Target, a bacterial DUF2237 domain-containing protein: MADRNVLGGPLDPCGTEPLTGFYRDGCCSTGPQDLGRHTICGVVTAEFLAHQRSIGNDLSTPMPAYRFPGLVPGDRWCVTALNWLRAHEDGHACPVVLASTHEATLESVPLEVLRQYAVDVPDDLTDL

Starting nanobody, numbered sequentially along the chain: ELQLVESGGGLVQAGGSLTVSCAASGFISSDQVMGWSRQAPGKERELVAAIEGNKYTYYADTVKGRFTISRDNAKNTLYLQMNSLKPEDTAMYYCAATKQTNPDGAGPDSLYWGQGTQVTVSG

Predicted structure:
């Protein structure tokens, strides 16, 4: 059984340039060691990155020891569900790619909330 | 380095309740994610519950409605209240916390882990 996205379809890759995912395989898959649940495929914005830095999650500074390149606006990244939700409540959440967002996200973030930021799904598909 | 020490495990009858605790040996920021995973013999370790701050929680479907995660940041302590226990809840329960030094909390060395506390549900 392949991993599924929040729409009930197969989980699409999120991105490889930069290479993302808890497992650094380009997919927002998750597992027992992924406490933060890196399940949301976000399209990061300057506003989101600044917010994440302000709460202690600096996603902009490269850290070569962790093979982390630092993100720039427009990059796709598997962000943690709880940090994204916090960003949403603080008014700084980034857009999301629903087809690449893992279904496990729904345990923390309702689909209705994710749909407000979706960049990849027409309204008539999201009405399913 | 942060040390996590679980306690409160034991033997309990099916239908009973138990609270396990996890004491941290240093400062835990309110924005760190903490959580509980469990591993039964012959099975993979599974995430049971997690909490960020004292507000954002999630639970595995197998424990929703029965387990409650909470943290007391003043005491640097994480709790898991387990009610309506079933034999299938029998497992070693491990406390975990994200490392603040990892840029996105990812990768194989992204967590501090405790040594675990055994919960055994009989009957």
């Amino acid at each position: 059984m392949a991993d599924r996205n929040v729409l009930g379809g197969p989980l699409d890759p999120c991105g490889t340039e930069p290479l993302t995912g808890f497992y650094r395989d380009g997919c927002c898959s998750t597992g027992p060691q992924d406490l933060g649940r890196h399940t949301i495929c976000g399209v990061v914005t300057a506003e989101f990155l600044a917010h994440q830095r302000s709460i202690g999650n600096d996603l902009s500074t490269p850290m070569p020891a962790y093979r982390f390149p630092g993100l720039v606006p427009g990059d796709r990244w598997c962000v943690t569900a709880l940090n994204w939700l916090r960003a949403h409540e603080d008014g700084h959440a980034c857009p999301v790619v629903l087809a690449s967002t893992h279904e496990a996200t729904l345990e923390s973030v309702p689909l209705e909330v994710l749909r407000q930021y979706a960049v990849d799904v027409p309204d008539d598909l999201t009405d399913l | 380095e942060l040390q996590l020490v679980e306690s409160g495990g034991g033997l309990v009858q099916a239908g009973g309740s138990l609270t396990v605790s996890c004491a941290a040996s240093g400062f835990i920021s309110s924005d760190q994610v903490m959580g509980w995973s469990r591993q039964a013999p012959g099975k993979e370790r599974e995430l049971v519950a997690a909490i960020e701050g004292n507000k954002y929680t999630y639970y595995a479907d197998t424990v929703k409605g029965r387990f409650t995660i909470s943290r007391d940041n003043a005491k640097n302590t994480l709790y898991l209240q387990m009610n309506s226990l079933k034999p299938e809840d029998t497992a070693m329960y491990y406390c975990a916390a994200t490392k603040q030094t990892n840029p996105d909390g990812a990768g194989p060395d992204s967590l501090y882990w405790g040594q675990g506390t055994q919960v055994t549900v009989s009957g």

All structures and binding changes described here are computational predictions, not experimental observations.

## Variant 1: Q100→T

Binder Q100, in CDR3, has no steady contact with the target. The Q100→T variant is predicted to bind more strongly than the starting design.

Threonine touches target M63 and Y66, which binder P103 releases, while binder N102 gains a hydrogen bond to the backbone of target D58. The short, branched side chain may help reseat the loop. This variant becomes the template, the best design so far, on which further mutations are made.

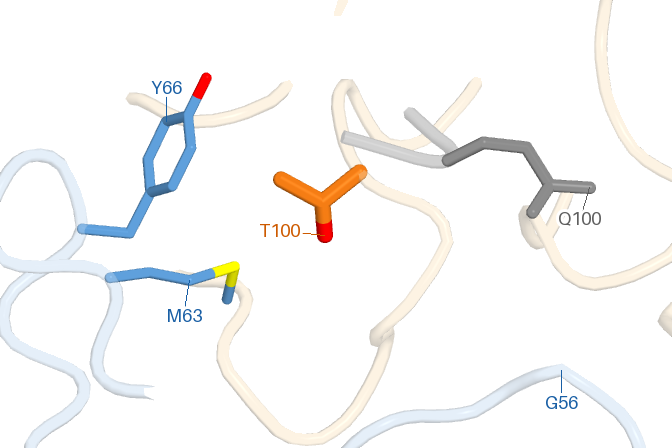
Q100→T beside target G56, M63 and Y66, with the old side chain gray, the new one orange and target residues blue. Here and below, any dashes link polar atoms that lie close in one sampled model; the discussion ignores those that don't recur across predictions.

## Variant 2: G105→V

In CDR3, G105 hydrogen-bonds through its backbone to target R24. The binder with G105→V is predicted to match the template.

Valine keeps that bond and reaches target M63 and F68, but binder T100 and N102 lose contact with M63. The gains and losses may cancel, and the template keeps glycine.

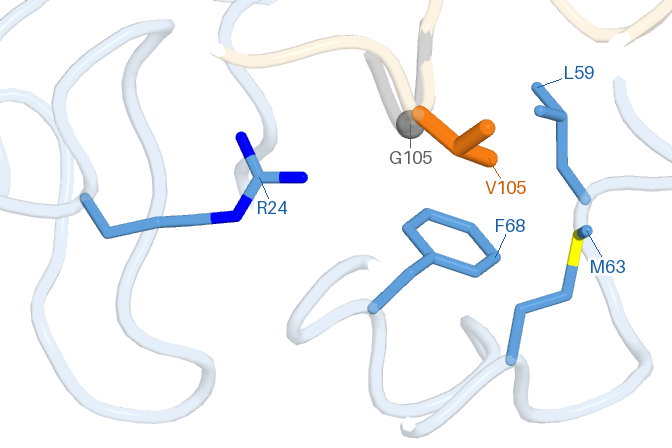
G105→V with target R24, L59, M63 and F68.

## Variant 3: Y58→D, D104→E, L111→P

Y58 in CDR2 contacts target R37 and E107. In CDR3, D104 hydrogen-bonds to target H38, N57, W77, T80 and N83, and L111 rests against target Q33 and L35. After these mutations, the binder is expected to hold on far more loosely than the template does.

D58 forms a salt bridge with target R37 but sits near the like charge of target E107. E104 loses the bond to target N57, and P111 only grazes target Q33. Any of these could contribute, and none is kept.

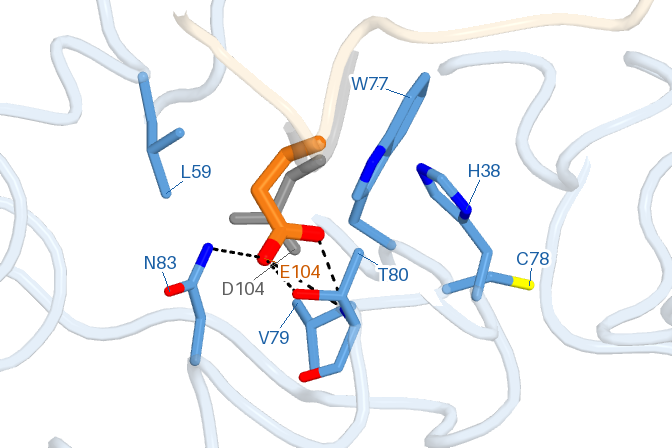
D104→E among target H38, L59, W77, T80 and N83.

## Variant 4: P103→V

The backbone of CDR3 residue P103 hydrogen-bonds to target H38. The P103→V variant is expected to show stronger binding than the template.

V103 keeps that bond and adds a backbone bond to target N57, while binder E52 regains a salt bridge with target R86. Unlike proline, valine has a backbone NH and no ring restricting it, which may let the loop fit better. V103 joins the template.

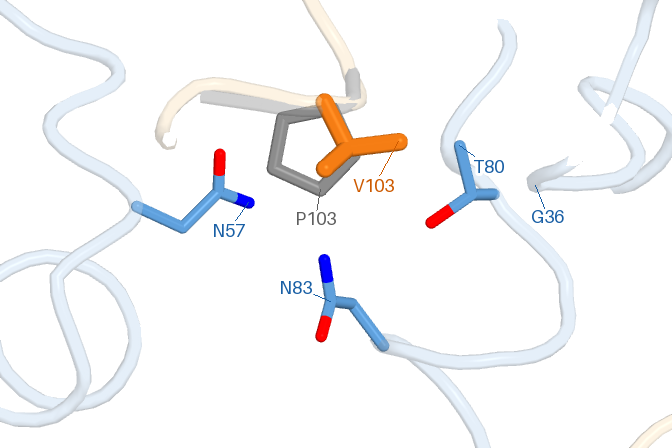
P103→V near target G36, N57, T80 and N83.

## Variant 5: G105→V

Binder G105 still bonds to target R24, now in a loop carrying V103. This time the binder with G105→V is predicted to underperform the template.

Valine meets target M63, Y66 and F68, while binder V33 loses target L82. The contacts do not clearly explain the drop, though the altered loop may depend more on glycine's flexibility. A mutation's effect can change with its neighbors. G105 stays.

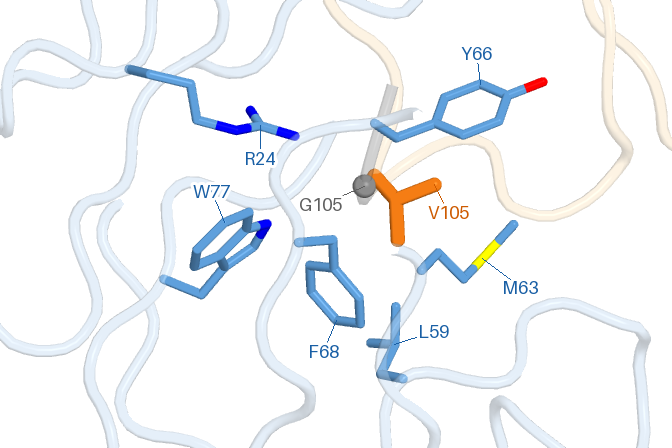
G105→V with target R24, M63, Y66 and F68.

## Variant 6: Y56→E, A97→L, T100→W

Y56 in CDR2 lies against target R86. In CDR3, A97 grazes target L35 and T100 touches target M63. After these mutations, the modelled binder holds on much more loosely than the template does.

E56 has no steady partner, and L97 gains nothing. W100 spreads over target M63, Y66 and F68, but its neighbors T101 and N102 lose contacts. Bulk may disturb the loop, although the loss of Y56 could matter as much. The template is unchanged.

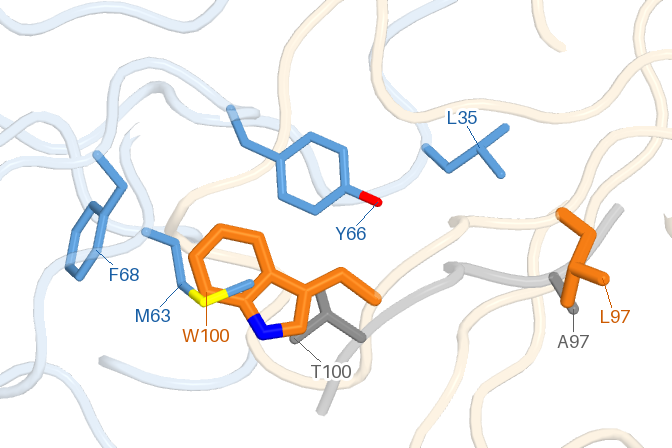
T100→W and A97→L with target L35, M63, Y66 and F68.

## Variant 7: D104→E

Binder D104 nestles against target L59 and V79, with its side chain hydrogen-bonded to target N57, T80 and N83. The D104→E variant is predicted to bind more weakly than the template.

Glutamate preserves the charge and most contacts but loses target N57, and the salt bridge from binder E52 to target R86 disappears. The extra methylene probably makes it too long for this polar site. Aspartate stays.

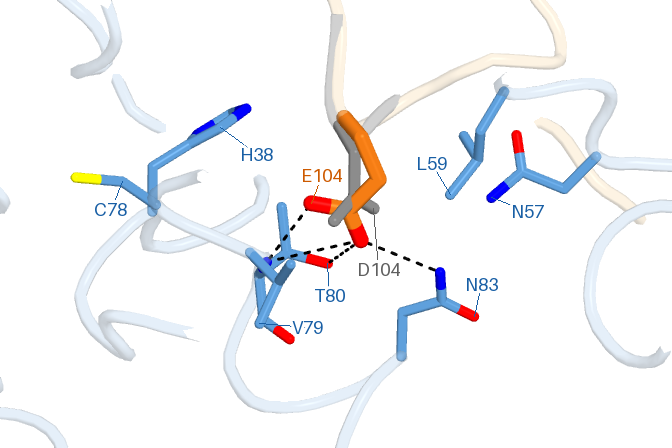
D104→E among target H38, N57, V79, T80 and N83.

## Variant 8: A97→V

Binder A97 makes only glancing contact with target L35. With A97→V, the binder is computed to match the template.

Valine is just as marginal a partner for L35, so its extra nonpolar surface apparently goes unused. The mutation is not kept.

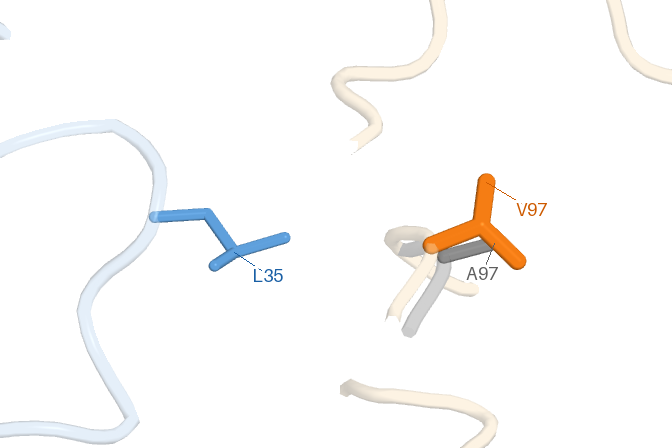
A97→V beside target L35.

## Variant 9: A106→V

A106 in CDR3 makes a backbone hydrogen bond to target H38. After A106→V, the binder is expected to hold on more tightly than the template does.

Valine trades that bond for contact with target Y66. Elsewhere, D31 in CDR1 gains contact with target I55 and a salt bridge with target R86. A compact nonpolar group against an aromatic ring plausibly helps, as may these distant gains. V106 enters the template.

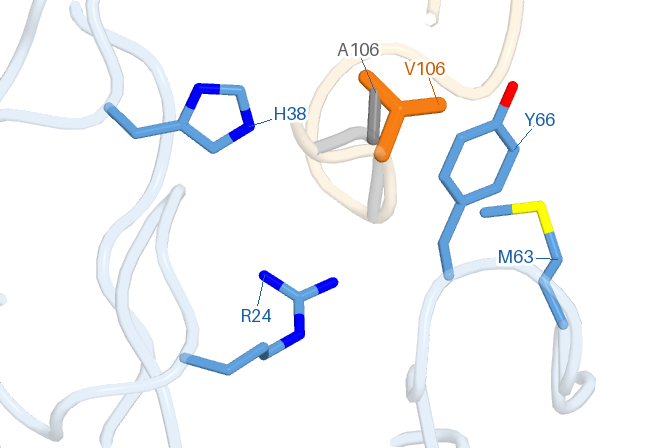
A106→V near target R24, H38, M63 and Y66.

## Variant 10: Y56→D, N102→M, V106→Y

Binder Y56 touches target R86, N102 contacts target D58 and M63, and V106 meets target Y66. This variant is computed to show far weaker binding than the template.

D56 forms a salt bridge with target R86, but binder D31 loses its own. M102 cannot keep asparagine's hydrogen bond to the target D58 backbone, and Y106, perhaps too large, leaves target Y66. Their separate costs are unknown, and all are dropped.

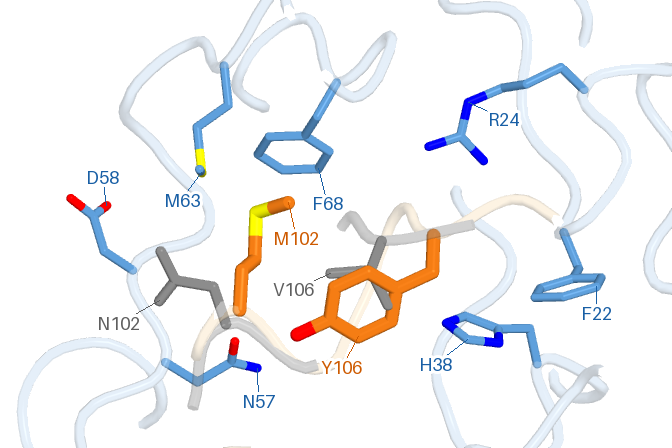
N102→M and V106→Y with target F22, R24, H38, D58, M63 and F68.

## Variant 11: S110→D

S110, late in CDR3, sits against target Y66. The binder with S110→D is predicted to perform on par with the template.

Aspartate keeps that contact and finds no salt bridge, so the added charge seems to offer little. The template retains serine.

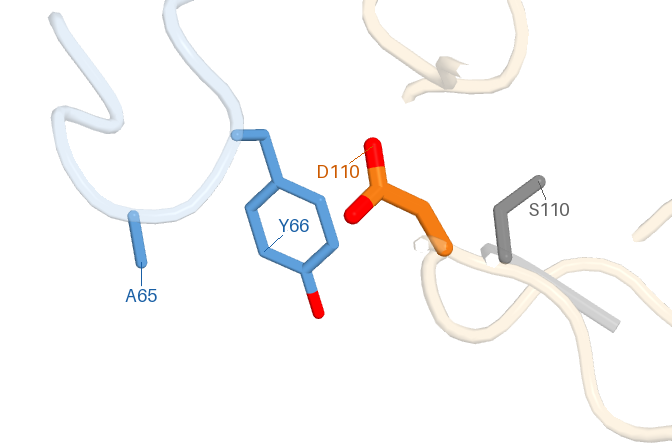
S110→D beside target A65 and Y66.

## Variant 12: E52→L

E52 in CDR2 forms a salt bridge with target R86. After E52→L, the modelled binder holds on about as tightly as the template does.

Leucine lies along the target helix at L82, N83 and R86. This broader packing probably compensates for the lost charge pair. The template stays as it is.

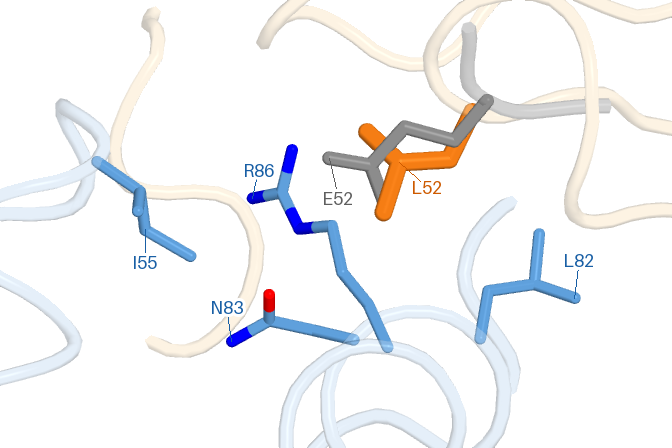
E52→L with target I55, L82, N83 and R86.

## Variant 13: D104→R

Binder D104 remains hydrogen-bonded to target H38, N57, W77, T80 and N83. The D104→R variant is expected to bind far more weakly than the template.

Arginine abandons the site, lying instead against target M63 and F68 with a backbone bond to target R24. A long, positive side chain likely cannot replace a short hydrogen-bond acceptor here. D104 is retained.

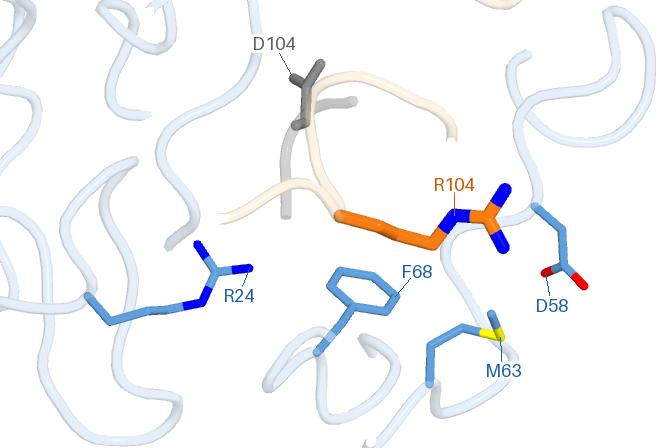
D104→R, with the old binder laid onto the new pose, near target R24, D58, M63 and F68.

## Variant 14: E52→L, Y58→L, S110→D

Binder E52 pairs with target R86, Y58 hydrogen-bonds to target R37 and E107, and S110 touches target Y66. The binder with all three mutations is predicted to outbind the template.

L52 and L58 both meet target L82, L58 still touches target R37, and D110 stays on target Y66. Binder D61 also escapes the like charge of target E107. Since E52→L and S110→D were each neutral alone, the gain probably comes from Y58→L or from the combination, perhaps through a shared nonpolar patch. All three enter the template.

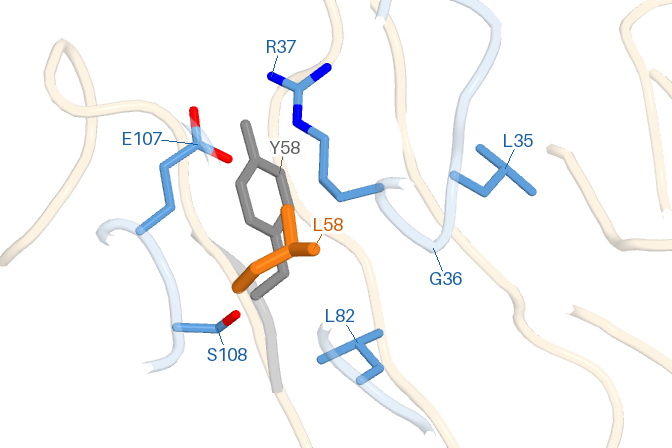
Y58→L near target L35, R37, L82 and E107.

## Variant 15: Y56→R, T101→Y, L111→H

Binder Y56 now covers target L85, R86 and E89, T101 skims target G56 and N57, and L111 rests on target Q33 and L35. After these mutations, the binder is expected to hold on far more loosely than the template does.

R56 pairs with target E89, but binder K55 loses that salt bridge, and the positive target R86 is close by. Y101 touches target G56, while H111 contacts target F22, Q33 and L35. Repulsion and a more polar group beside L35 are plausible costs, though neither is isolated. None is kept.

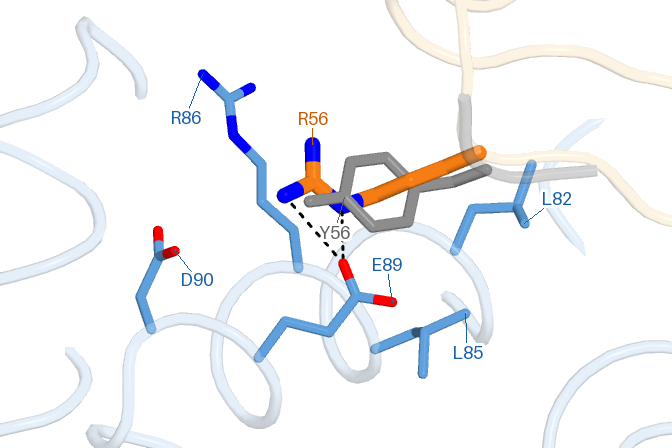
Y56→R beside target L82, L85, R86 and E89.

## Variant 16: T57→M, D104→L, V106→I

T57 in CDR2 lightly brushes target L82 and S108. Binder D104 occupies its polar site, and the V106 backbone bonds to target H38. This variant is predicted to show much weaker binding than the template.

M57 remains peripheral, L104 moves to target M63 and F68, and I106 loses target H38. The shift resembles that of D104→R, suggesting that losing aspartate's hydrogen bonds is costly, although the other mutations may contribute. The template is unchanged.

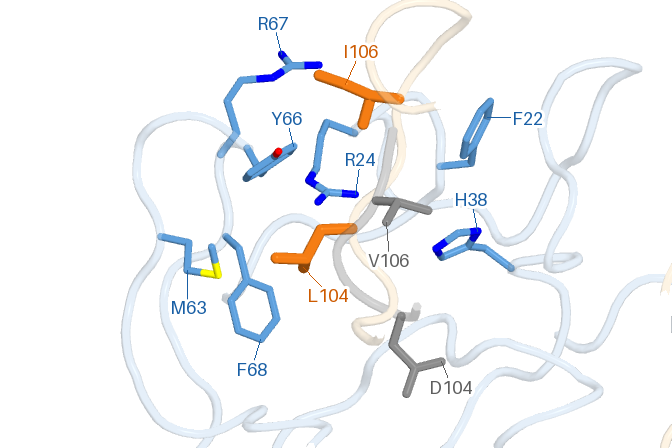
D104→L and V106→I, with the old binder laid onto the new pose, near target R24, H38, M63 and F68.

## What the predictions favor

The best design overall is variant 14: ELQLVESGGGLVQAGGSLTVSCAASGFISSDQVMGWSRQAPGKERELVAAILGNKYTLYADTVKGRFTISRDNAKNTLYLQMNSLKPEDTAMYYCAATKTTNVDGVGPDDLYWGQGTQVTVSG

It carries E52→L, Y58→L, Q100→T, P103→V, A106→V and S110→D, and is predicted to bind far more strongly than the start.

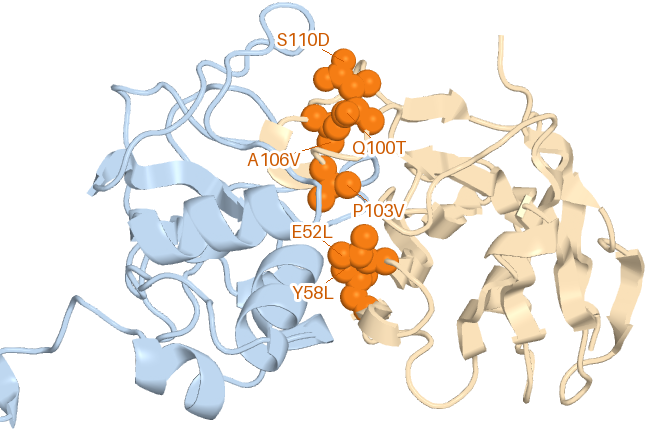
The final complex, with the target pale blue, the binder pale orange and side chains that differ from the start as orange spheres.

The predictions favor a CDR3 anchored by aspartate at 104, whose short acidic side chain bonds to target T80 and N83. Around it, the loop's backbone bonds to target R24, H38 and W77. Compact, branched residues suit this loop, with threonine at 100 and valine at 103 and 106. Valine offers no advantage over glycine at 105.

In CDR2, they favor leucines at 52 and 58 together around target L82, alongside Y56 on the same helix. Binder D31 and K55 supply opposite charges for target R86 and E89. The nonpolar binder residues V33, L47, A96 and L111 surround target L35, though none is tested alone.

The clearest thing to avoid is replacing binder D104, even with glutamate. Combinations that put bulky residues into CDR3 or charges at binder positions 56 and 58 also fare poorly in the predictions, even when they create a new salt bridge.